User: How does a nanobody grip a surface that mixes water-shunning aromatic and leucine side chains with acidic groups that are costly to pull out of water? The target is a START-like domain-containing protein from Spirosomataceae.

Target: MTKHKFVTEFPFKTSPKVLFNYINSAGGLQQWFANHVSIDSDQNYIFEWDETLHKATHVSRPGKSARFDFLDADEGNSLEFKLILGELDGSTYLRISDTSDNDDDDELQDLWEGLISDLKDIVGG

Starting nanobody: QVQLVESGGGSVQAGGSLRLSCAASGYTRFIFLMGWFRQAPGKEREGVAALSPYSGTTYYADSVKGRFTVSLDNAKNTVYLQMNSLKPEDTALYYCAAKSVYDVLRYSGSSFNYWGQGTQVTVSA

In silico complex, binder last:
């Protein structure tokens, strides 16, 4: 089955330094993105939803991006969080690239709006 | 794990009303969509109504539009189905179901990963 890439962006009022912690750490991601997030002995991230565990490799560009490539049953799925500075308005944007079997862009947009609303509540906008 | 418990089923004359309740308990933070399905004897299970806690978007099957209303009480983690102008063809076992954030992140389509036990609705001519 062909994987589908969904891309969306959200503006944030908070600084890139603060926001980066919430997209690039187990403790930060656990506050808004998954039930539990931990890091195993091989430095893979383990996400828990619905009592099931989902392992992903983690690649970071400090202050800029975090990428997770899922493994095992989730192979081919990936998430990339990228911080983008708007040169004209000075805002911080979070670009989300979500590759999965889901090709329903409206459903994915609704999902990410809900998750990001929770994140904005935590970081102050 | 999420547990869904339906209540409010029963017998009613055609033209009558019933209100079904579905109480969600356990880990409910990452429920993306809650809905009602029904299955009459010898028929396939069909979607009746659904509501997204994330977007507030509602869905209704054509056969129930204008007669049924789905609503959510966030404080009680309870979804309701108000069924008015009931017809004998509404007779079925009604199930509450929930779709998780992870199902949206990974898969397209209408699959639901949490189901209640069902509550019987019987409408007499």
């Amino acid at each position: 089955m062909t994987k589908h890439k969904f891309v969306t962006e959200f503006p944030f009022k908070t600084s890139p330094k603060v926001l980066f912690n919430y997209i690039n750490s187990a403790g930060g991601l656990q506050q808004w993105f998954a039930n539990h997030v931990s890091i195993d002995s091989d430095q893979n991230y383990i996400f828990e939803w619905d009592e099931t565990l989902h392992k992903a490799t983690h690649v970071s560009r400090p202050g800029k991006s975090a990428r997770f490539d899922f493994l095992d049953a989730d192979e081919g799925n990936s998430l990339e969080f990228k911080l983008i500075l708007g040169e004209l308005d000075g805002s911080t944007y979070l670009r989300i690239s979500d590759t999965s079997d889901n090709d329903d862009d409206d459903e994915l947009q609704d999902l990410w709006e809900g998750l990001i609303s929770d994140l904005k509540d935590i970081v102050g906008g | 794990q999420v547990q869904l418990v339906e209540s409010g089923g029963g017998s009613v004359q055609a033209g009558g009303s019933l209100r079904l309740s579905c109480a969600a308990s356990g880990y409910t933070r990452f429920i993306f969509l809650m809905g009602w399905f029904r299955q009459a004897p010898g028929k396939e299970r069909e979607g009746v109504a659904a509501l997204s806690p994330y977007s507030g978007t509602t869905y209704y099957a054509d056969s129930v539009k204008g007669r049924f209303t789905v609503s959510l009480d966030n404080a009680k983690n309870t979804v309701y189905l108000q069924m008015n102008s009931l017809k004998p063809e509404d007779t079925a076992l009604y199930y509450c179901a929930a779709k998780s954030v992870y199902d949206v992140l990974r898969y397209s389509g209408s699959s639901f990963n949490y189901w209640g036990q069902g509550t019987q609705v019987t409408v007499s001519a």

Model: It has to cover the greasy parts while leaving the acids solvated or paired with polar partners. Every structure and binding effect here is computed, not measured. Numbering runs sequentially along each chain, not by an antibody scheme, and mutations always belong to the binder.

User: Does Phe30→Met, in CDR1, reduce the binder's hold on the target?

Model: Yes, the predicted hold is reduced. The phenylalanine rests against the target's Trp32, Phe33, Ala34, Asn35 and Leu115. Methionine keeps only Ala34 and adds Trp49, so a flexible chain seems to cover this patch less well than a flat ring. Phe30 stays.

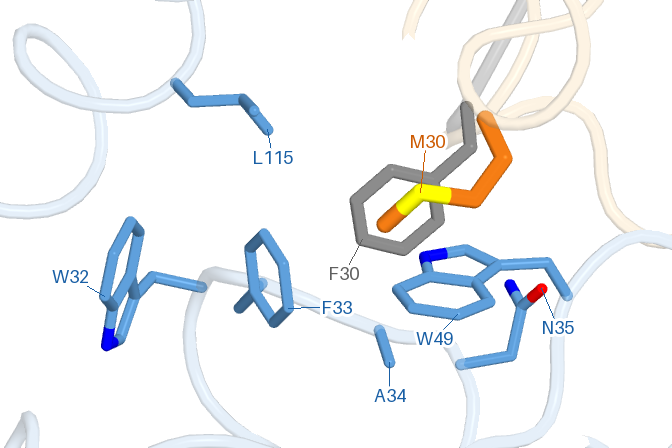
Phe30→Met near the target's Trp32, Phe33 and Leu115, with the old side chain gray, the new one orange and target residues blue. Only one of the repeated predictions is pictured each time, with dashes for its possible hydrogen bonds; the text follows the consensus of the predictions, so the two can differ.

User: Comment on whether Thr57→His, in CDR2, favours or disfavours binding.

Model: It is predicted to do neither. Threonine only grazes the target's Asp110, whereas histidine hydrogen-bonds to it. That bond may merely replace one the acid makes with water, and binder Tyr27 also loses its close fit against target Asn35. Thr57 stays.

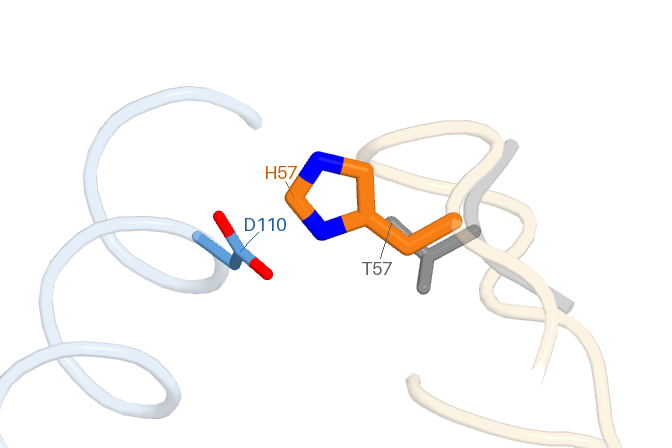
Thr57→His beside the target's Asp110.

User: What happens to binding in the Tyr102→Val variant, in CDR3?

Model: Predicted binding goes up. Valine gives up tyrosine's hydrogen bonds to the target's His54 and Asp74 but still lies against Trp49 and His54. Binder Phe30 now reaches Trp49 and binder Arg106 reaches His54, suggesting that the smaller residue lets its neighbours settle in. This variant becomes the working design.

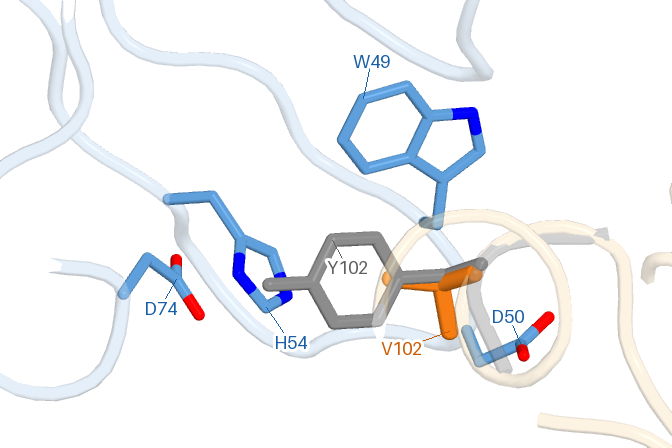
Tyr102→Val among the target's Trp49, Asp50, His54 and Asp74.

User: Does Ser52→Asn, in CDR2, make the association less stable?

Model: Yes, the modelled association becomes less stable. Serine has no lasting contact with the target, and asparagine only brushes its Asp110. In this setting the larger amide may take up room without gaining a hydrogen bond, though the contacts explain little. The working design keeps serine.

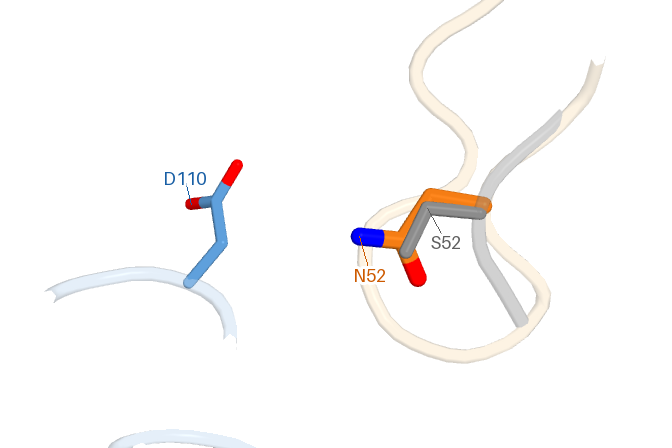
Ser52→Asn near the target's Asp110.

User: Does Phe30→Leu leave binding intact?

Model: No, it severely impairs predicted binding, and no reliable bound arrangement emerges. In the working design the ring spans the target's Trp32 through Asn35, plus Trp49 and Leu115. Being hydrophobic is apparently not enough here, although the contacts cannot say why leucine fares worse than methionine. Phe30 is retained.

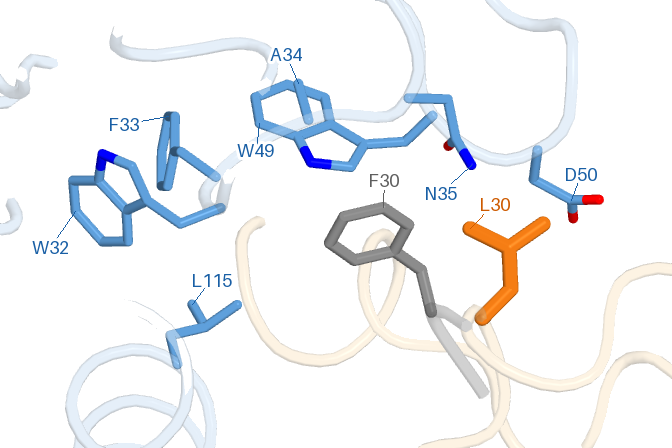
Phe30→Leu by the target's Trp32, Phe33, Trp49 and Leu115.

User: Does Phe30→Gln/Tyr107→Asn/Gly109→Asn weaken the hold?

Model: Yes, the predicted hold is far weaker, with no dependable placement on the target. The mutations replace the CDR1 ring and two CDR3 residues: Tyr107, whose backbone bonds to target Asn102, and Gly109, which skims target Glu107. Losing Phe30 is a plausible cause, but this variant cannot separate the three. None is kept.

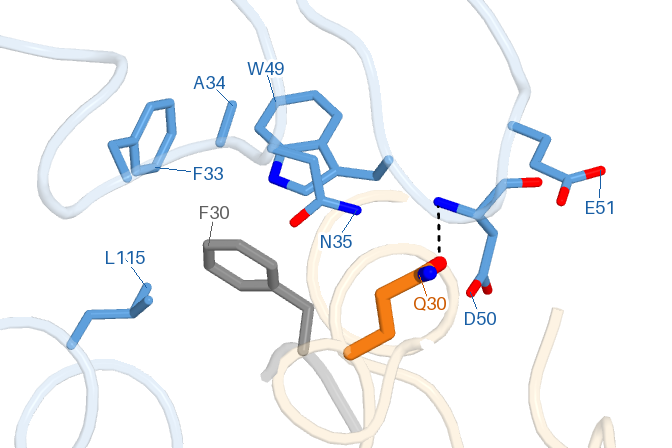
Phe30→Gln near the target's Phe33, Asn35, Trp49 and Leu115.

User: Comment on how Tyr27→Asn/Tyr54→Gln/Arg106→Met affects binding.

Model: The predictions say it favours binding. In CDR1, position 27 trades contact with target Glu51 for a hydrogen bond to target Asn35. In CDR2, position 54 leaves the target's Leu111, stays against Gly114 and gains a hydrogen bond to Asp118.

In CDR3, arginine's salt bridge to target Asp74 and backbone bond to target Asp101 disappear. Methionine instead nestles against the target's Phe70, Asp74 and Asn77, bonding to Asn77 through its backbone. Binder Leu105 and Tyr107 also lose backbone bonds. The new pairings and nonpolar contact presumably outweigh these losses, but no single mutation can be credited. All three enter the working design.

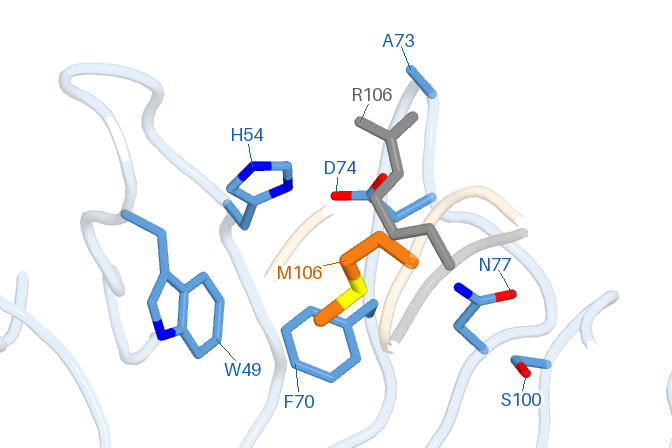
Arg106→Met among the target's His54, Phe70, Asp74 and Asn77.

User: What happens to binding with Ser108→Ala, in CDR3?

Model: Predicted binding stays put. Serine sits at the fringe of the target's Asp101 and Asn102, while alanine leans on Asp101, and binder Leu105 regains its backbone bond to target Ser100. The hydroxyl seems to contribute little. The working design is unchanged.

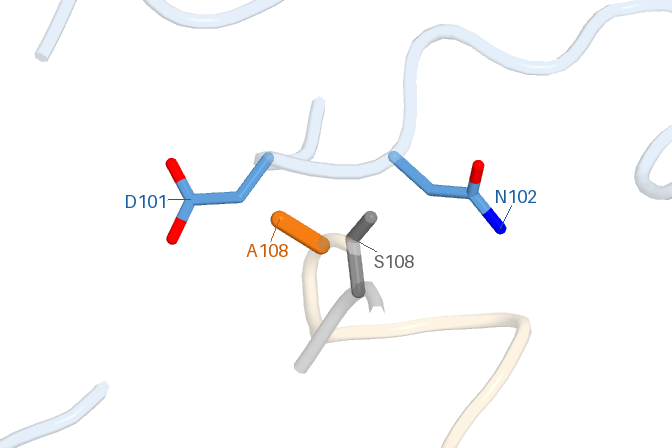
Ser108→Ala beside the target's Asp101 and Asn102.

User: Does Phe32→Leu, in CDR1, make the association less stable?

Model: Yes, it is predicted to be less stable. Phenylalanine lies along a target helix, against Glu107, Asp110 and Leu111, whereas leucine reaches only Leu111. A broad ring probably suits this surface because it also covers the carbon portions of the acidic side chains. Phe32 stays.

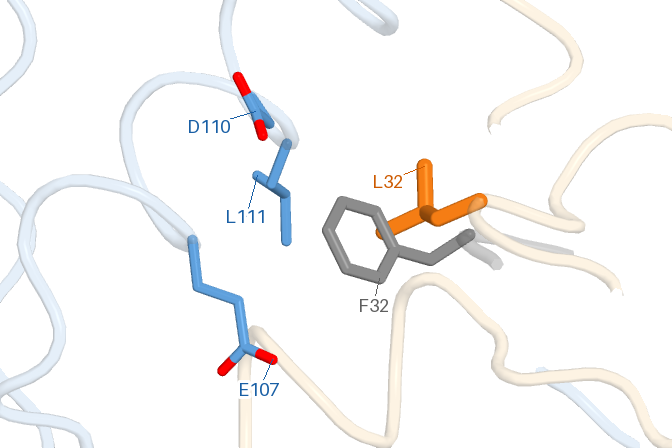
Phe32→Leu against the target's Glu107, Asp110 and Leu111.

User: Does Phe30→Thr leave binding intact?

Model: No, it impairs modelled binding. Threonine abandons the ring's whole patch and touches the target's Asp50 instead, while binder Arg29 loses its hydrogen bond to the backbone of target Gln31. The ring may therefore position its neighbour as well as cover surface. The mutation is dropped.

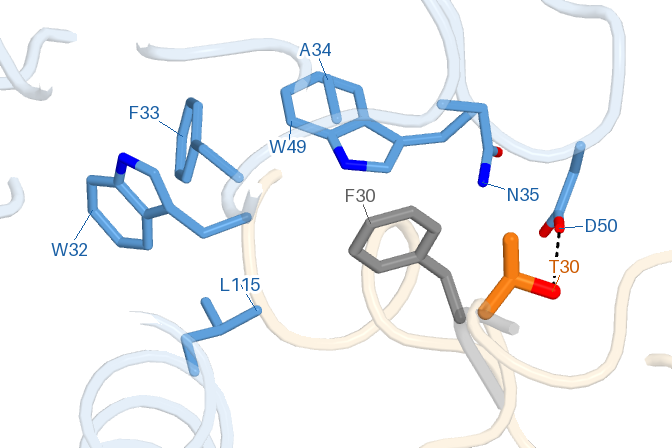
Phe30→Thr near the target's Trp32, Phe33, Trp49 and Asp50.

User: Does Arg29→Ser, in CDR1, loosen the hold?

Model: Yes, the computed hold is looser. Arginine donates a hydrogen bond to the backbone of the target's Gln31, whereas serine makes only glancing contact with its Asn35. Serine is probably too short to bridge that gap, so Arg29 remains.

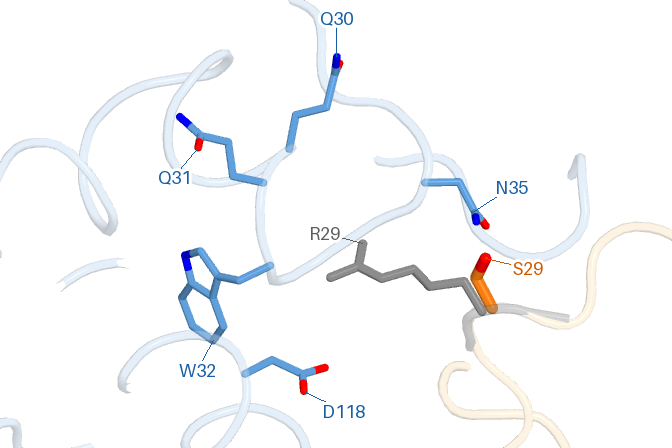
Arg29→Ser near the target's Gln31 and Asn35.

User: Comment on whether Leu105→Val, in CDR3, favours or disfavours binding.

Model: It is predicted to disfavour binding. Leucine tucks among the target's Phe33, Trp49, Leu111 and Trp112, and valine retains only Leu111. Binder Val104 picks up target Leu108 and binder Tyr107 bonds to target Asp74, but these apparently cannot make up for an underfilled hydrophobic pocket. Leu105 stays.

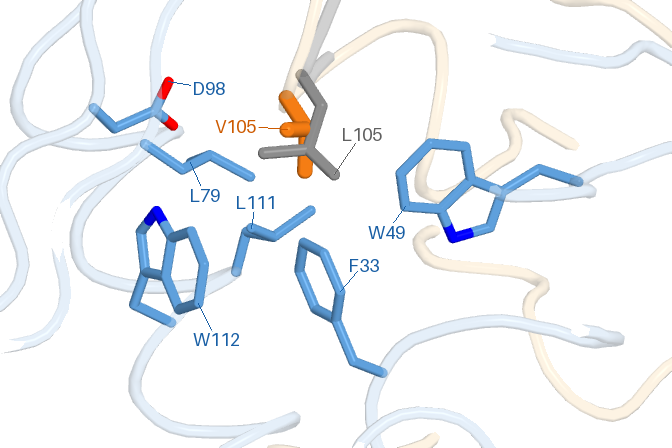
Leu105→Val among the target's Phe33, Trp49, Leu111 and Trp112.

User: What happens to binding in the Ser55→Ala/Ser100→Asn/Leu105→Asp variant?

Model: Predicted binding falls sharply, leaving no credible complex. Beforehand, binder Ser55 in CDR2 lightly touches target Asp110, binder Ser100 in CDR3 hydrogen-bonds to target Asp50, and Leu105 fills the hydrophobic pocket. Burying a carboxylate there should be costly, but the other mutations may share the blame. All are discarded.

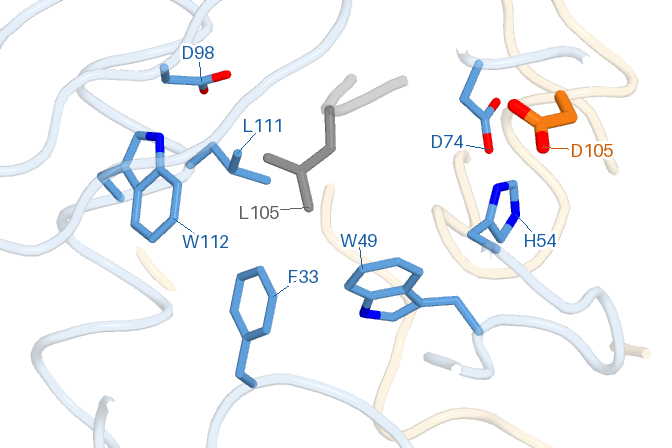
Leu105→Asp, with the variant laid onto the earlier design's pose, near the target's Phe33, Trp49, Leu111 and Trp112.

User: Does Arg29→Lys/Phe32→Tyr/Val102→Ala make the association less stable?

Model: No, predicted stability is about the same. Lysine preserves the bond to the backbone of target Gln31. Tyrosine keeps the ring's helix contacts and adds a hydrogen bond to target Asp110. Alanine still touches target Trp49 but loses target His54. Each may be tolerated, or gains and losses may cancel. The working design stays as it is.

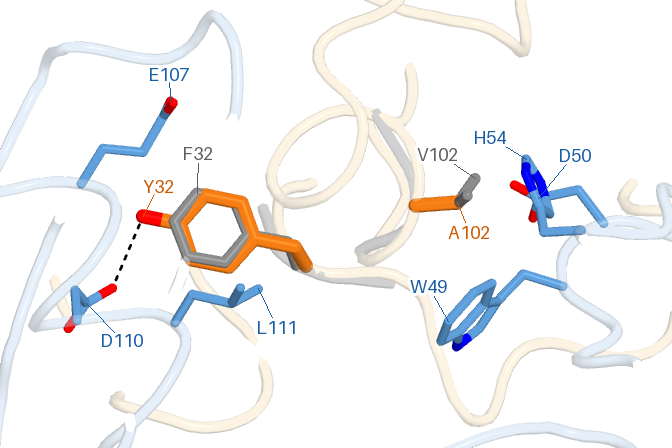
Phe32→Tyr and Val102→Ala with the target's Trp49, His54, Glu107, Asp110 and Leu111.

User: Does Ser100→Lys leave binding intact?

Model: No, predicted binding is badly impaired, and the nanobody finds no convincing position. The binder's serine hydrogen-bonds to target Asp50, so lysine might look like a natural partner for that acid. Its long chain may simply not fit, or may distort CDR3, though no contacts are available to confirm this. Serine stays.

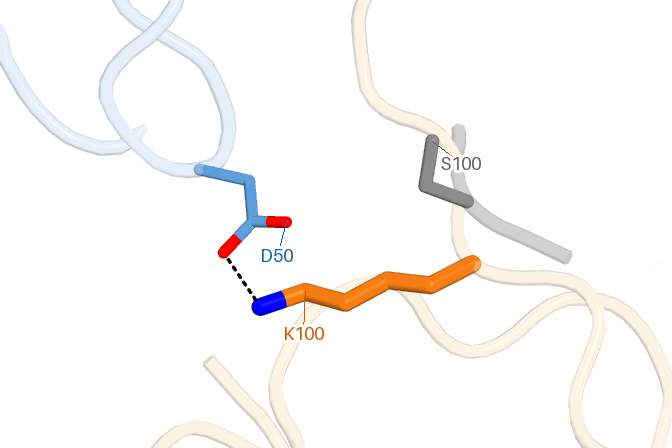
Ser100→Lys beside the target's Asp50.

User: Does Ser52→Asn, made on the current working design, reduce the hold?

Model: No, the predicted hold becomes far firmer. Where serine has no lasting contact, asparagine now sits against target Asp110 and hydrogen-bonds to both its side chain and its backbone. Binder Thr57 also closes on Asp110 and binder Val101 meets target Leu115, while the bonds from binder Gln1 to target Glu51 and binder Ser100 to target Asp50 are lost.

The same mutation is unfavourable before Tyr27→Asn/Tyr54→Gln/Arg106→Met is present, so that set probably lets CDR2 sit where the amide can reach its partner. Asn52 is carried forward.

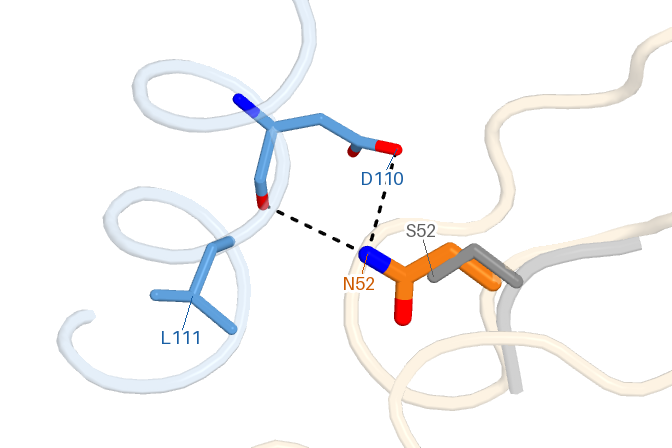
Ser52→Asn by the target's Asp110 and Leu111.

User: Which design comes out best overall?

Model: The one carrying Tyr27→Asn/Ser52→Asn/Tyr54→Gln/Tyr102→Val/Arg106→Met. It is predicted to bind far better than the starting nanobody, with a confidently modelled interface.

Final design: QVQLVESGGGSVQAGGSLRLSCAASGNTRFIFLMGWFRQAPGKEREGVAALNPQSGTTYYADSVKGRFTVSLDNAKNTVYLQMNSLKPEDTALYYCAAKSVVDVLMYSGSSFNYWGQGTQVTVSA

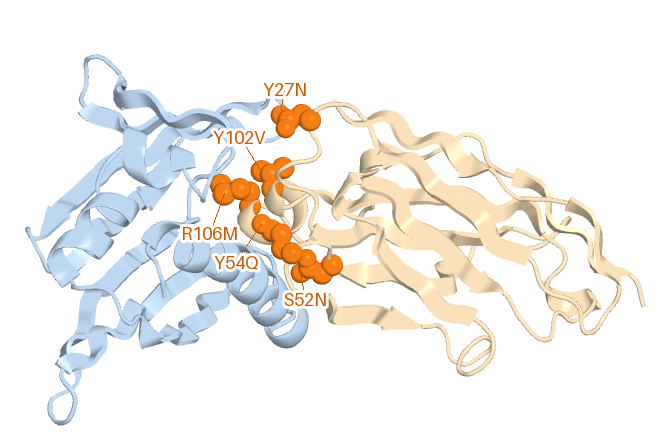
The whole final complex, with the target pale blue, the binder pale orange and side chains that differ from the start as orange spheres.

User: What does this target want from a binder?

Model: The predictions favour well-fitted hydrophobic anchors. Binder Phe30 and Leu105 cover the target's patch around Phe33 and Trp49, an aromatic ring at binder position 32 lies along the helix at Leu111, and compact valine suits position 102 better than tyrosine.

Around these, they favour polar groups that reach their partners: a long donor at binder position 29 for the backbone of target Gln31, and Asn52 for target Asp110, which binder Ser55, Thr57 and Tyr59 also bond to in the final model. Asn52 helps only in the design carrying Asn27, Gln54 and Met106, a trio supported as a set.

They argue against replacing Phe30, shortening Arg29 or Leu105, losing the ring at 32, or putting lysine at binder position 100. An added hydrogen bond or a nearby opposite charge does not by itself improve predicted binding unless the side chain also fits.